Supplementary Note: Sequence changes in a nanobody directed at a Morphogenetic protein from Pseudomonadota

The target was a Morphogenetic protein from Pseudomonadota; the sequence shown may be one domain of it.

Target sequence: MWEVHMAERPILFSAPMVRALMASTKTQTRRVCKPAQAAALSHVVEVPDPAERGQVYNGSTFGDEEGEAQFACPYGGRGDRLWVRETFGRPWHHAQPRFFYRATDDEKVGWHPDFDGWTPSIHMPRAACRLVLEVTEVRVERLQDISRGDAMAEGCPFQNMAQGPDPRQWYAELWDQINGAGSWAANPWVWAVSFKAVPSPAEEQRNG

Starting nanobody sequence: EVQLVESGGGLVQAGGSLRLSCVASGISLGYSGLAWYRQPPGNERDWVATIGFLLTEYADSVKGRFTVSRDNAKNTLYLQMNSLEPEDTATYYCWDRRNNIWGQGTLVTVSS

Backbone model:
């Protein structure tokens, strides 16, 4: 009997971020923690109660210290998997159900007679997914508490670490580009999700 | 702890080839991003190539001449360097981005 991880969830990434995931330069991502923002919490804690041991608890429940606000990460917790949705294309011929991916194929598809345009990541079916992530850690923190090391793990493109611009400054600019001007300055609560890429079933068969 | 050890450097004539190895311990190469860098005499370290889970990238100066590969069973990263030129003379390092760990380096000298 093989083990089945029932908590497999989609996650969207832009083409540059997918490239960073594939190059293993991106091992962490941040998304606004809406429950903590809506409750205007000054503090967020992971549920620490030892009395919950023996239940299926993996450290993904968070809240205030009084227990009045409690919420779980929408991306799951340690050991859960995320299937990556990215901008893709498909041939309209039925000969082979192959997919094109903007992250890696953008220059190639200009020539392809069956290529019919890019489809946004929100429409990508599970069957087109080529990249799966296993969650290794989830934290809730203020956006601006991101360390230099965590900014590197977000996929900072600097080739010469000692000589390059500040990774935190790069991430601040990226955040505003994605979420709109002023979004970094707002310093929201964020989910900080750490992960590693894992072999897909097809890759496991091919490499194993 | 992570440890990286490079080998395979030496003296070679222009137009020649060398294969460098980087043996890793304390990490599994199948899931880690590693990179090759080089430091020419009197200069700073320059990026050469990155090998990730599904994507390999090269500096423009080495594309078509250098190839990165790995052997997960031996936990070893390789750099095959072909059509070597005197400008390729440098100490070559492998680097683990996640842990910020460098190897000790291996010297490549390309004579004209």
């Amino acid at each position: 009997m093989w083990e089945v991880h029932m908590a497999e969830r989609p996650i969207l990434f832009s083409a540059p971020m997918v490239r960073a995931l594939m190059a293993s330069t991106k091992t962490q991502t941040r998304r606004v923690c809406k429950p903590a923002q809506a409750a205007a919490l000054s503090h967020v804690v992971e549920v620490p109660d030892p009395a919950e041991r023996g239940q299926v608890y993996n450290g993904s429940t968070f809240g205030d210290e009084e227990g009045e606000a409690q919420f779980a990460c929408p991306y799951g917790g340690r050991g859960d998997r995320l299937w990556v949705r990215e901008t893709f294309g498909r041939p309209w011929h039925h000969a082979q159900p192959r997919f094109f991916y903007r992250a890696t194929d953008d220059e190639k598809v200009g020539w392809h007679p069956d290529f019919d345009g890019w489809t946004p990541s929100i429409h990508m079916p599970r069957a087109a997914c080529r990249l799966v992530l296993e969650v290794t850690e989830v934290r809730v923190e203020r956006l601006q508490d991101i360390s230099r090391g965590d900014a590197m793990a977000e996929g900072c493109p600097f080739q010469n670490m000692a000589q390059g611009p500040d990774p935190r400054q790069w991430y601040a600019e990226l955040w505003d580009q994605i979420n709109g001007a002023g979004s970094w300055a707002a310093n929201p609560w964020v989910w900080a999700v750490s992960f590693k890429a894992v072999p897909s079933p097809a890759e496991e068969q091919r490499n194993g | 702890e992570v440890q990286l050890v490079e080998s395979g450097g030496g003296l070679v004539q222009a137009g020649g080839s060398l294969r460098l190895s980087c043996v890793a311990s304390g990490i599994s190469l199948g899931y880690s991003g590693l990179a090759w860098y080089r430091q020419p005499p009197g200069n700073e370290r320059d990026w050469v190539a990155t090998i990730g889970f599904l994507l390999t990238e090269y500096a423009d100066s080495v594309k078509g001449r250098f190839t990165v590969s790995r052997d997960n069973a031996k936990n070893t990263l390789y750099l095959q360097m072909n059509s070597l030129e005197p400008e390729d003379t440098a100490t070559y390092y492998c680097w683990d981005r996640r842990n910020n760990i460098w190897g000790q380096g291996t010297l490549v000298t390309v004579s004209s």

Both chains are numbered sequentially as shown, not by an antibody scheme. None of the binders described here was made or assayed; structures and binding effects alike are computed predictions.

The first mutant was built on the starting nanobody, the first parent; "the parent" below always means the best design so far. It combined E57Y + W95L. In the parent, binder Glu57, in CDR2, lay at the edge of contact with target Arg19 and Ala23, while binder Trp95, in CDR3, packed against target Met161. E57Y + W95L — predicted call: much worse. The parent was retained. Neither new side chain was placed reliably enough to read its contacts. The pair removed a negative charge near target Arg19 and an aromatic ring near Met161, and either loss may have contributed.

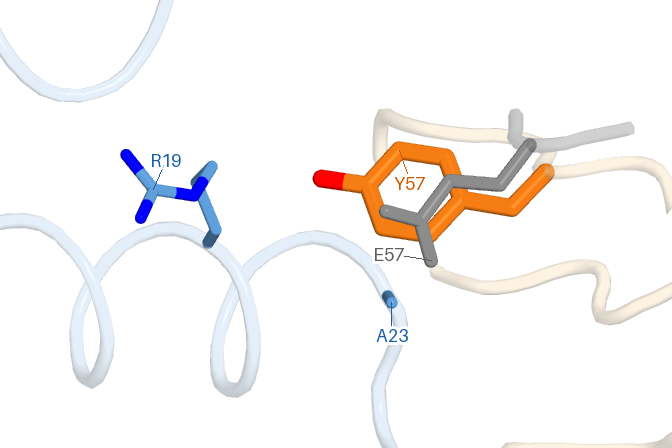
Close-up of E57Y, with the old side chain in gray, the new one in orange and target residues Arg19 and Ala23 in blue. Only one of the repeated predictions is pictured each time, with dashes for its possible hydrogen bonds; the text goes by what most predictions agree on, which may be fewer bonds.

The second mutant carried F53R + R97Y. Binder Phe53, in CDR2, exchanged backbone hydrogen bonds with target Met22, made another from its backbone to Ser24, and packed on Ala197, Val198 and Pro199. Binder Arg97, in CDR3, packed on target Thr25 and used its side chain to hydrogen-bond the backbone of Met152 and Cys156. Binding was evaluated computationally for F53R + R97Y, which was predicted to hurt binding severely. The parent stayed in place. Neither replacement had a dependable modelled position. A plausible reason is that F53R put a charge against a largely nonpolar patch, though the R97Y change may have cost as much.

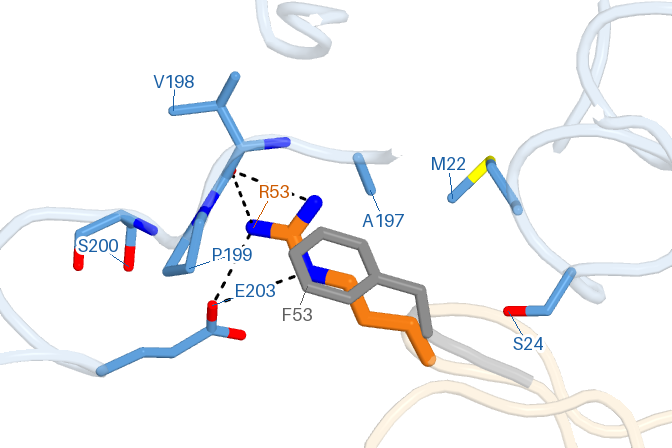
Close-up of F53R, with target residues Met22, Ser24, Ala197, Val198, Pro199, Ser200 and Glu203.

The third mutant was Y31K + F53S. Binder Tyr31, in CDR1, only grazed target Ser24 and Ala197; Phe53 held the contacts just described. In silico, Y31K + F53S should sharply lower affinity for the target. The parent was unchanged. The model left both new side chains uncertain. Serine is small and polar, so it probably could not fill the nonpolar contact made by Phe53, but the contribution of Y31K cannot be separated.

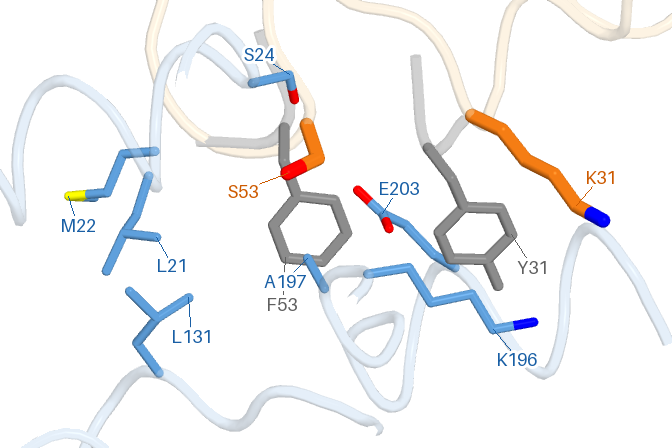
Close-up of F53S and Y31K, with target residues Leu21, Met22, Ser24, Leu131, Lys196, Ala197 and Glu203.

The fourth mutant joined Y31F + R97Y. Binder Tyr31 still had only its slight contact with target Ser24 and Ala197, and binder Arg97 its packing on Thr25 and side-chain hydrogen bonds to the backbone of Met152 and Cys156. Once the Y31F + R97Y variant was considered, binding to the target was expected to decrease relative to the parent, which was therefore kept. No trustworthy contacts could be assigned to Phe31 or Tyr97. Loss of the charged arginine is a possible cause, since Y31F removed only a hydroxyl group, but the pair was not tested apart.

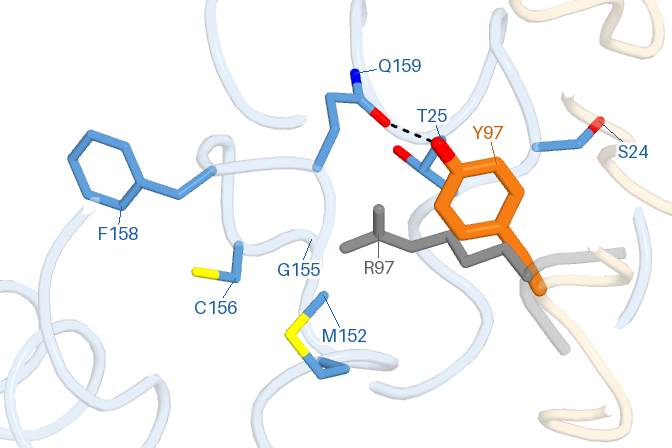
Close-up of R97Y, with target residues Ser24, Thr25, Met152, Gly155, Cys156, Phe158 and Gln159.

The fifth mutant had one change, L54M. Binder Leu54, in CDR2, shared backbone hydrogen bonds with target Met22 and packed on the same residue. Predicted effect on affinity, L54M: beneficial. This mutant became the parent. Met54 kept both contacts with target Met22, while binder Tyr37 now also packed on Met161 and binder Glu44 on Ala162. Methionine is nonpolar like leucine but longer and more flexible, which may have let it suit target Met22 slightly differently.

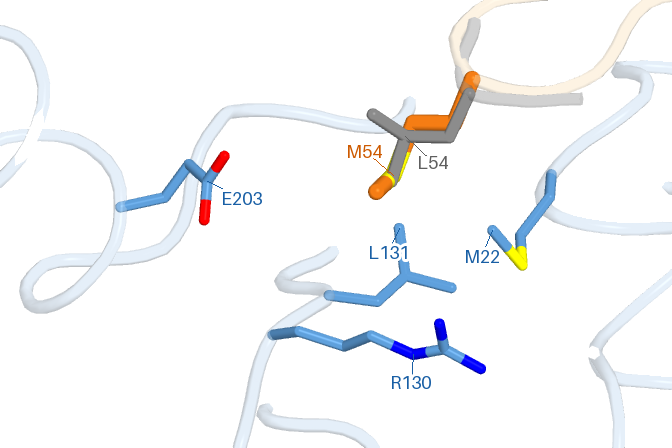
Close-up of L54M, with target residues Met22, Arg130, Leu131 and Glu203.

The sixth mutant introduced G33S + R98Q. Binder Gly33, in CDR1, was marginally in contact with target Ala23 and Ser24; binder Arg98, in CDR3, was similarly marginal to Thr27. G33S + R98Q — predicted call: better. The pair was carried forward into the new parent. The Ser33 side chain hydrogen-bonded the backbone of target Ala23 and packed on Ser24, whereas Gln98 had no lasting target contact. Binder Tyr31 gained a backbone hydrogen bond to Ser24, and binder Glu44 packed on Gln163. The hydroxyl that serine adds is a likely contributor, though R98Q was not isolated.

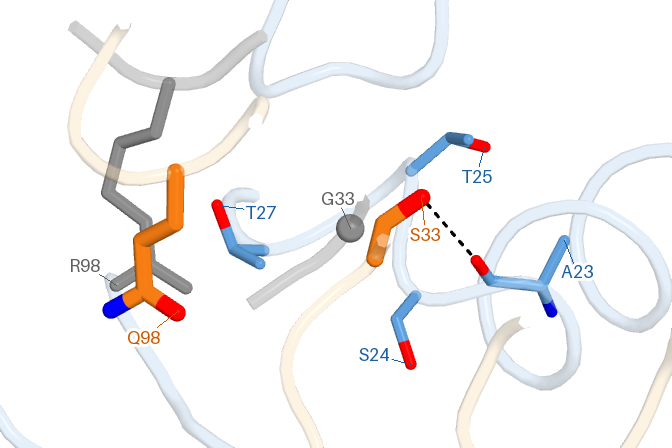
Close-up of G33S and R98Q, with target residues Ala23, Ser24, Thr25 and Thr27.

The seventh mutant tested T50S + R97N. Binder Thr50, in CDR2, was just within reach of target Ala23; binder Arg97 retained its contacts with Thr25, Met152 and Cys156. Binding was evaluated computationally for T50S + R97N, which was predicted to hurt binding. The parent remained. Asn97 made only weak contact with target Thr25 and Met152, and Ser50 was slightly in contact with Phe158. Binder Ser33 also lost its hydrogen bond to Ala23, and Glu44 its packing on Gln163. Asparagine is shorter than arginine and uncharged, which probably explains the weakened contacts at position 97.

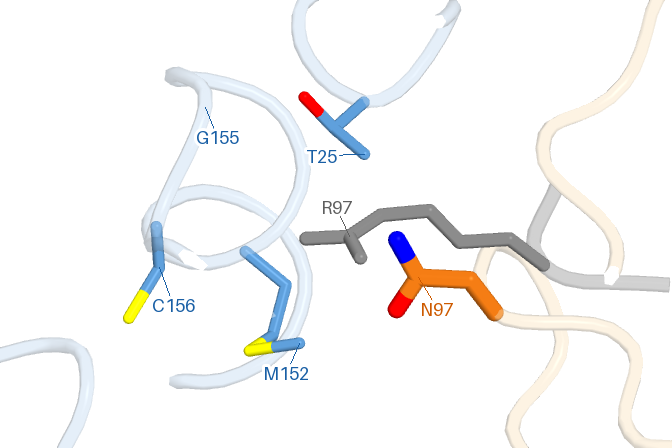
Close-up of R97N, with target residues Thr25, Met152, Gly155 and Cys156.

The eighth mutant was Y31H + R97Y. Binder Tyr31 now held its backbone hydrogen bond to target Ser24, and Arg97 was as before. In silico, Y31H + R97Y should lower affinity for the target by a wide margin. The parent was not replaced. Tyr97 did find partners: its side chain hydrogen-bonded the backbone of target Thr25 and Met152 and packed on Thr25, Met152 and Phe158. Binder Thr50 and Trp95 also packed on Phe158. However, His31 kept no steady contact, and binder Tyr37 lost its hydrogen bond to and packing on Gln159. The new contacts evidently did not compensate in the prediction.

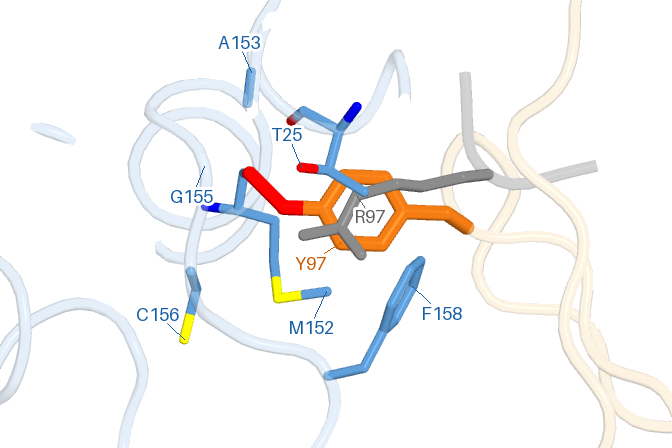
Close-up of R97Y, with target residues Thr25, Met152, Ala153, Gly155, Cys156 and Phe158.

The ninth mutant contained S33Y + R97V. Binder Ser33 hydrogen-bonded the backbone of target Ala23 and packed on Ser24, and binder Arg97 bridged Thr25, Met152 and Cys156. Once the S33Y + R97V variant was considered, binding to the target was expected to fall far below that of the parent, which stood. Neither new residue was modelled with confidence. Valine cannot supply side-chain hydrogen bonds, and tyrosine is much bulkier than serine; both may have mattered.

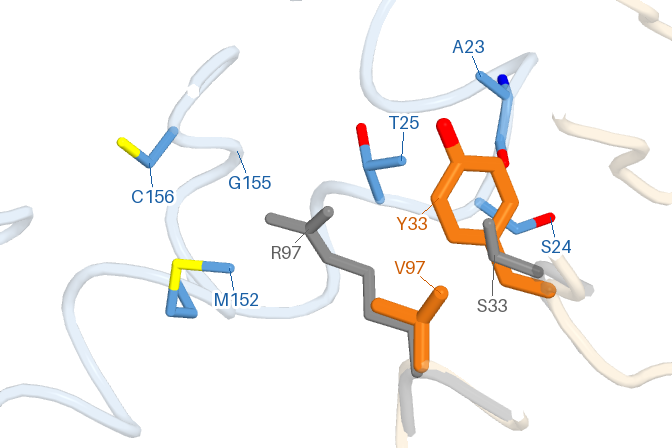
Close-up of R97V and S33Y, the variant laid onto the earlier design's pose, with target residues Ala23, Ser24, Thr25, Met152, Gly155 and Cys156.

The tenth mutant paired E57N + R97I. Binder Glu57 formed a salt bridge with target Arg19 in this parent, and Arg97 kept its usual contacts. Predicted effect on affinity, E57N + R97I: strongly detrimental. The parent was kept. The positions of both replacements were unclear. Asparagine has no charge to pair with target Arg19, and isoleucine cannot hydrogen-bond through its side chain, so both losses are candidate causes.

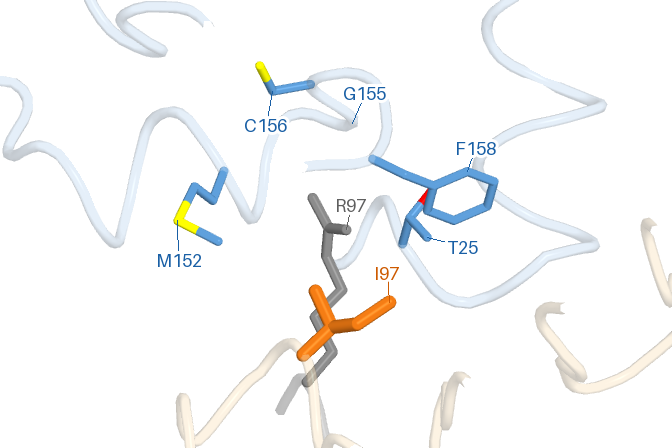
Close-up of R97I, with target residues Thr25, Met152, Gly155, Cys156 and Phe158.

The eleventh mutant made neighboring CDR1 changes, Y31N + S32G. Binder Tyr31 hydrogen-bonded target Ser24 through its backbone, and binder Ser32 lightly touched the same residue. Y31N + S32G — predicted call: better. It became the parent. Asn31 kept the backbone hydrogen bond and Gly32 the light contact. Elsewhere, binder Ser33 lost its hydrogen bond to Ala23, Tyr37 its hydrogen bond to the backbone of Gln159, and Glu44 its packing on Gln163. The listed contacts therefore do not explain the gain.

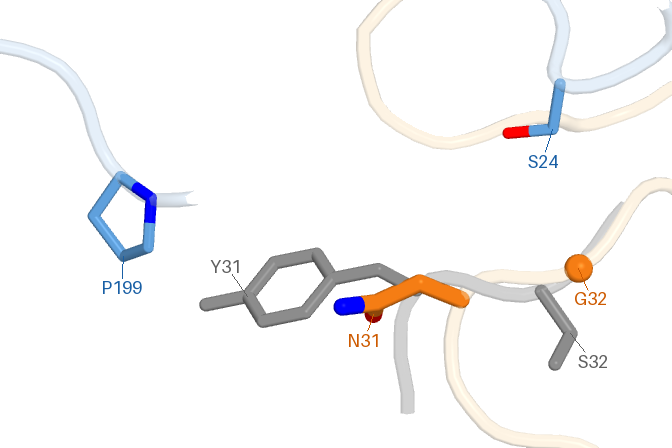
Close-up of Y31N and S32G, with target residues Ser24 and Pro199.

The twelfth mutant was L29I. Binder Leu29, in CDR1, had no steady target contact. Binding was evaluated computationally for L29I, which was predicted neither to help nor to hurt. The parent was retained. Ile29 also lacked contact; swapping two similar nonpolar side chains away from the target would plausibly matter little.

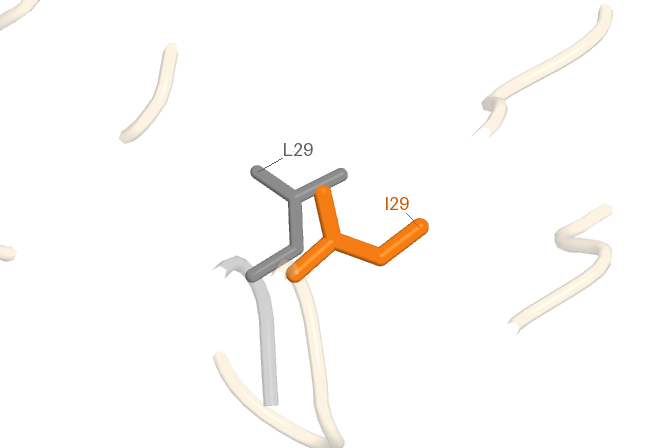
Close-up of L29I, where no target residue is close enough to be drawn.

The thirteenth mutant combined G52L + F53M in CDR2. Binder Gly52 lay lightly against target Met22, Ala23 and Ser24. Binder Phe53 kept its backbone bonds to Met22 and Ser24 and now packed on Leu131, Ala197 and Val198. In silico, G52L + F53M should greatly lower affinity for the target. The parent was unchanged. Neither new side chain could be placed securely. Leucine adds bulk where glycine had none, while methionine lacks the aromatic ring; the two effects cannot be divided.

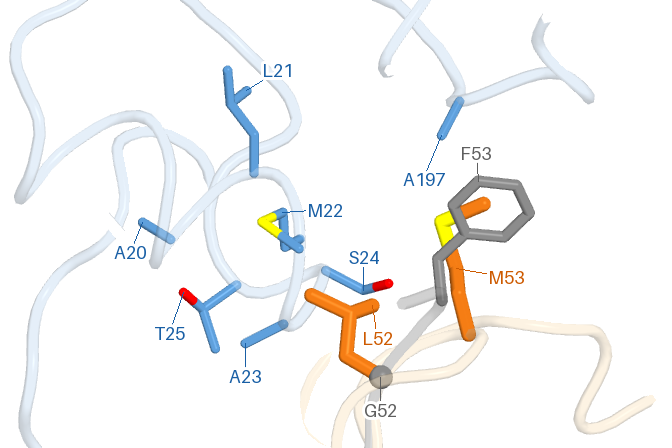
Close-up of F53M and G52L, the variant laid onto the earlier design's pose, with target residues Ala20, Leu21, Met22, Ala23, Ser24, Thr25 and Ala197.

The fourteenth mutant changed only binder Arg97, as R97P. The arginine packed on target Thr25 and hydrogen-bonded the backbone of Met152 and Cys156. Once the R97P variant was considered, binding to the target was expected to decrease greatly relative to the parent, which was kept. Pro97 retained no steady target contact. Proline has neither the charge nor the hydrogen-bonding side chain of arginine, and here no second change clouded the result.

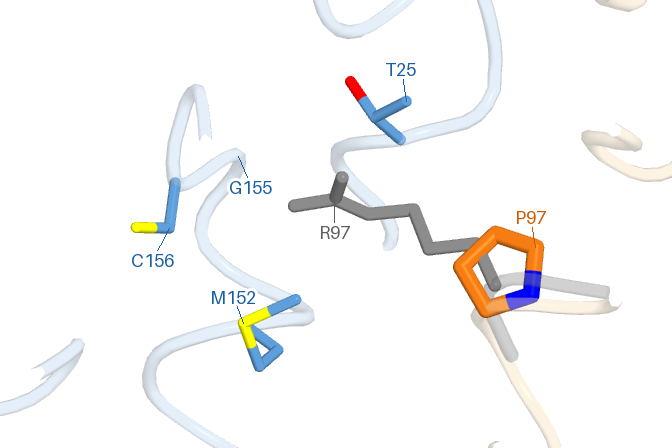
Close-up of R97P, with target residues Thr25, Met152, Gly155 and Cys156.

The fifteenth mutant was Q98N. Binder Gln98, in CDR3, made no steady contact with the target. Predicted effect on affinity, Q98N: none expected. The parent stayed. The Asn98 side chain hydrogen-bonded the backbone of target Ser24, and binder Ser33 regained its bond to Ala23. Why these added contacts brought no predicted benefit is not evident from the model.

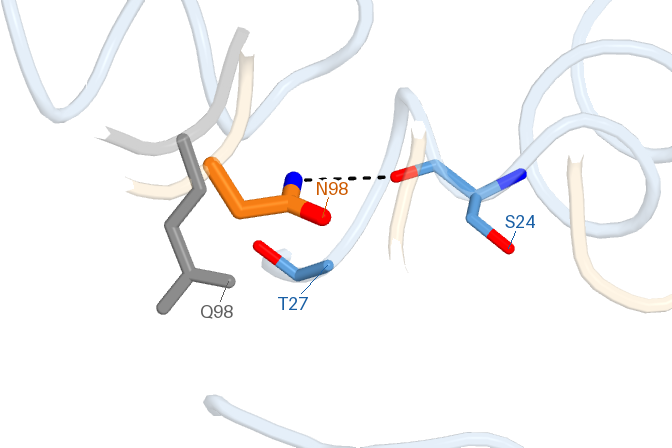
Close-up of Q98N, with target residues Ser24 and Thr27.

The sixteenth mutant held F53L + L55P. Binder Phe53 made its backbone bonds and nonpolar contacts as before; binder Leu55, also in CDR2, packed on target Arg19, Met22 and Ala23 and shared backbone hydrogen bonds with Met22. F53L + L55P — predicted call: much worse. The parent was retained. Contacts for both new residues were unresolved. Proline lacks a backbone N–H, so it may have disrupted the pairing with target Met22, but F53L was changed at the same time.

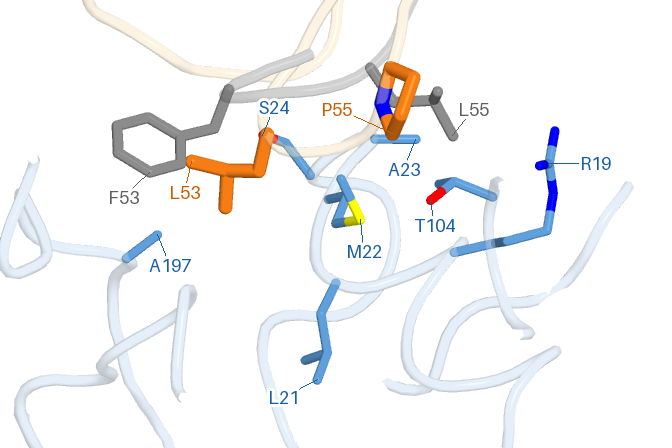
Close-up of F53L and L55P, the variant laid onto the earlier design's pose, with target residues Arg19, Leu21, Met22, Ala23, Ser24, Thr104 and Ala197.

The seventeenth mutant was F53V + E57A. Binder Phe53 packed on target Leu131, Ala197 and Val198 besides its backbone bonds, and binder Glu57 paired with Arg19. Binding was evaluated computationally for F53V + E57A, which was predicted to hurt binding. The parent remained. Val53 preserved the backbone bonds to target Met22 and Ser24 but packed on Met22 and Pro199 instead, and Ala57 had no steady contact. Binder Ser33 regained its bond to Ala23. The smaller side chain at 53 and the lost salt bridge are both likely contributors.

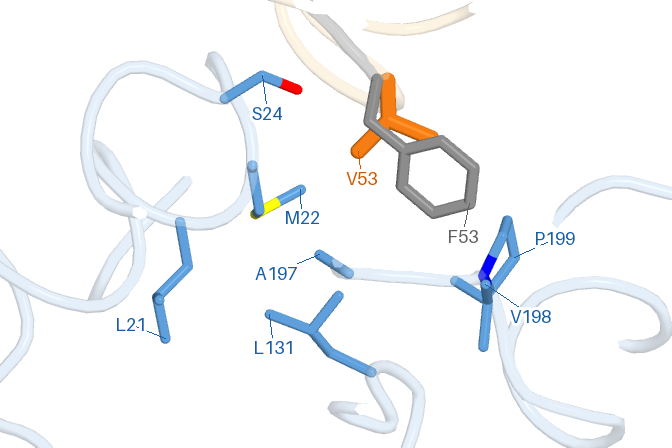
Close-up of F53V, with target residues Leu21, Met22, Ser24, Leu131, Ala197, Val198 and Pro199.

The eighteenth mutant was F53L + R97W. Binder Phe53 and Arg97 had their established contacts with, respectively, the Met22, Ser24, Leu131, Ala197 and Val198 group and the Thr25, Met152 and Cys156 group. In silico, F53L + R97W should lower affinity for the target substantially. The parent was kept. Neither replacement was confidently positioned. Leucine is nonpolar but not aromatic, and tryptophan is large but uncharged, so each may have lost something the original supplied.

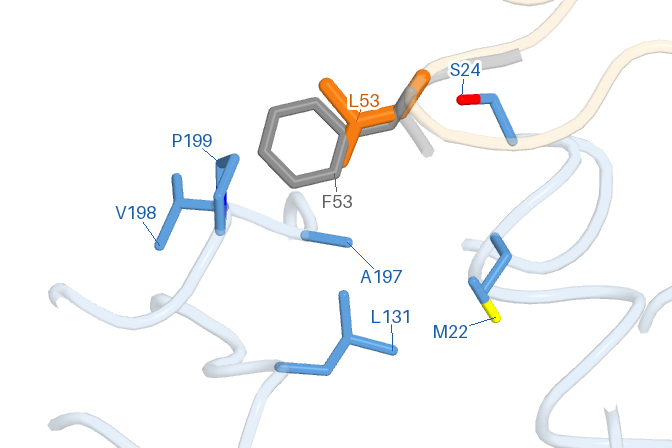
Close-up of F53L, with target residues Met22, Ser24, Leu131, Ala197, Val198 and Pro199.

The best design overall was therefore the eleventh mutant, which carries Y31N + S32G + G33S + L54M + R98Q relative to the start. Its predicted binding was far better than that of the starting nanobody, and its modelled interface is moderately confident.

Final nanobody sequence: EVQLVESGGGLVQAGGSLRLSCVASGISLGNGSLAWYRQPPGNERDWVATIGFMLTEYADSVKGRFTVSRDNAKNTLYLQMNSLEPEDTATYYCWDRQNNIWGQGTLVTVSS

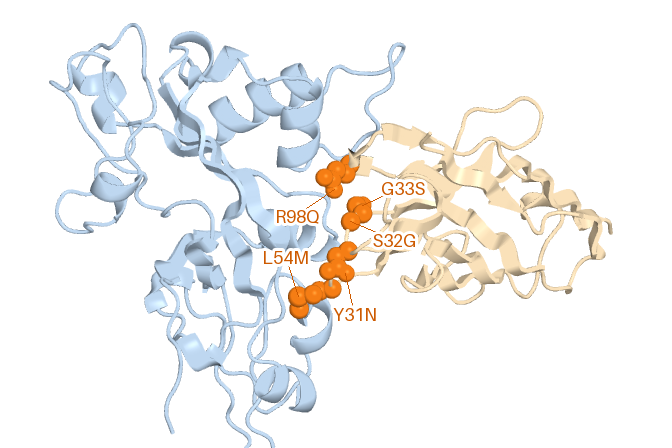
The whole final complex, with the target in pale blue, the binder in pale orange and the side chains that differ from the start as orange spheres.

For this target, the predictions favor a binder whose CDR2 lies along Met22 and whose CDR3 reaches Met152 and Cys156. At binder position 97, they favor arginine: all six replacements tried (Tyr, Asn, Val, Ile, Pro and Trp) were predicted to be worse, and R97P showed a large loss on its own. Tyr97 formed hydrogen bonds yet still came out behind, so contacts alone are an imperfect guide. At position 53, a large aromatic side chain facing Leu131, Ala197 and Val198 is favored. Charged, small polar and smaller or non-aromatic nonpolar replacements all fared worse, though always alongside another change. Position 57 appears to want a negative charge opposite Arg19, and position 55 a nonpolar residue other than proline, again on evidence from paired changes only. At position 54, methionine against Met22 was favored over leucine by a single-change test. In CDR1, the predictions favor small residues, Asn31, Gly32 and Ser33, but these came in pairs and their separate contributions are unknown. Positions 29 and 98 tolerated the conservative single changes tried. The predictions advise most clearly against giving up Arg97, and more tentatively against replacing Phe53 or removing the charge of Glu57.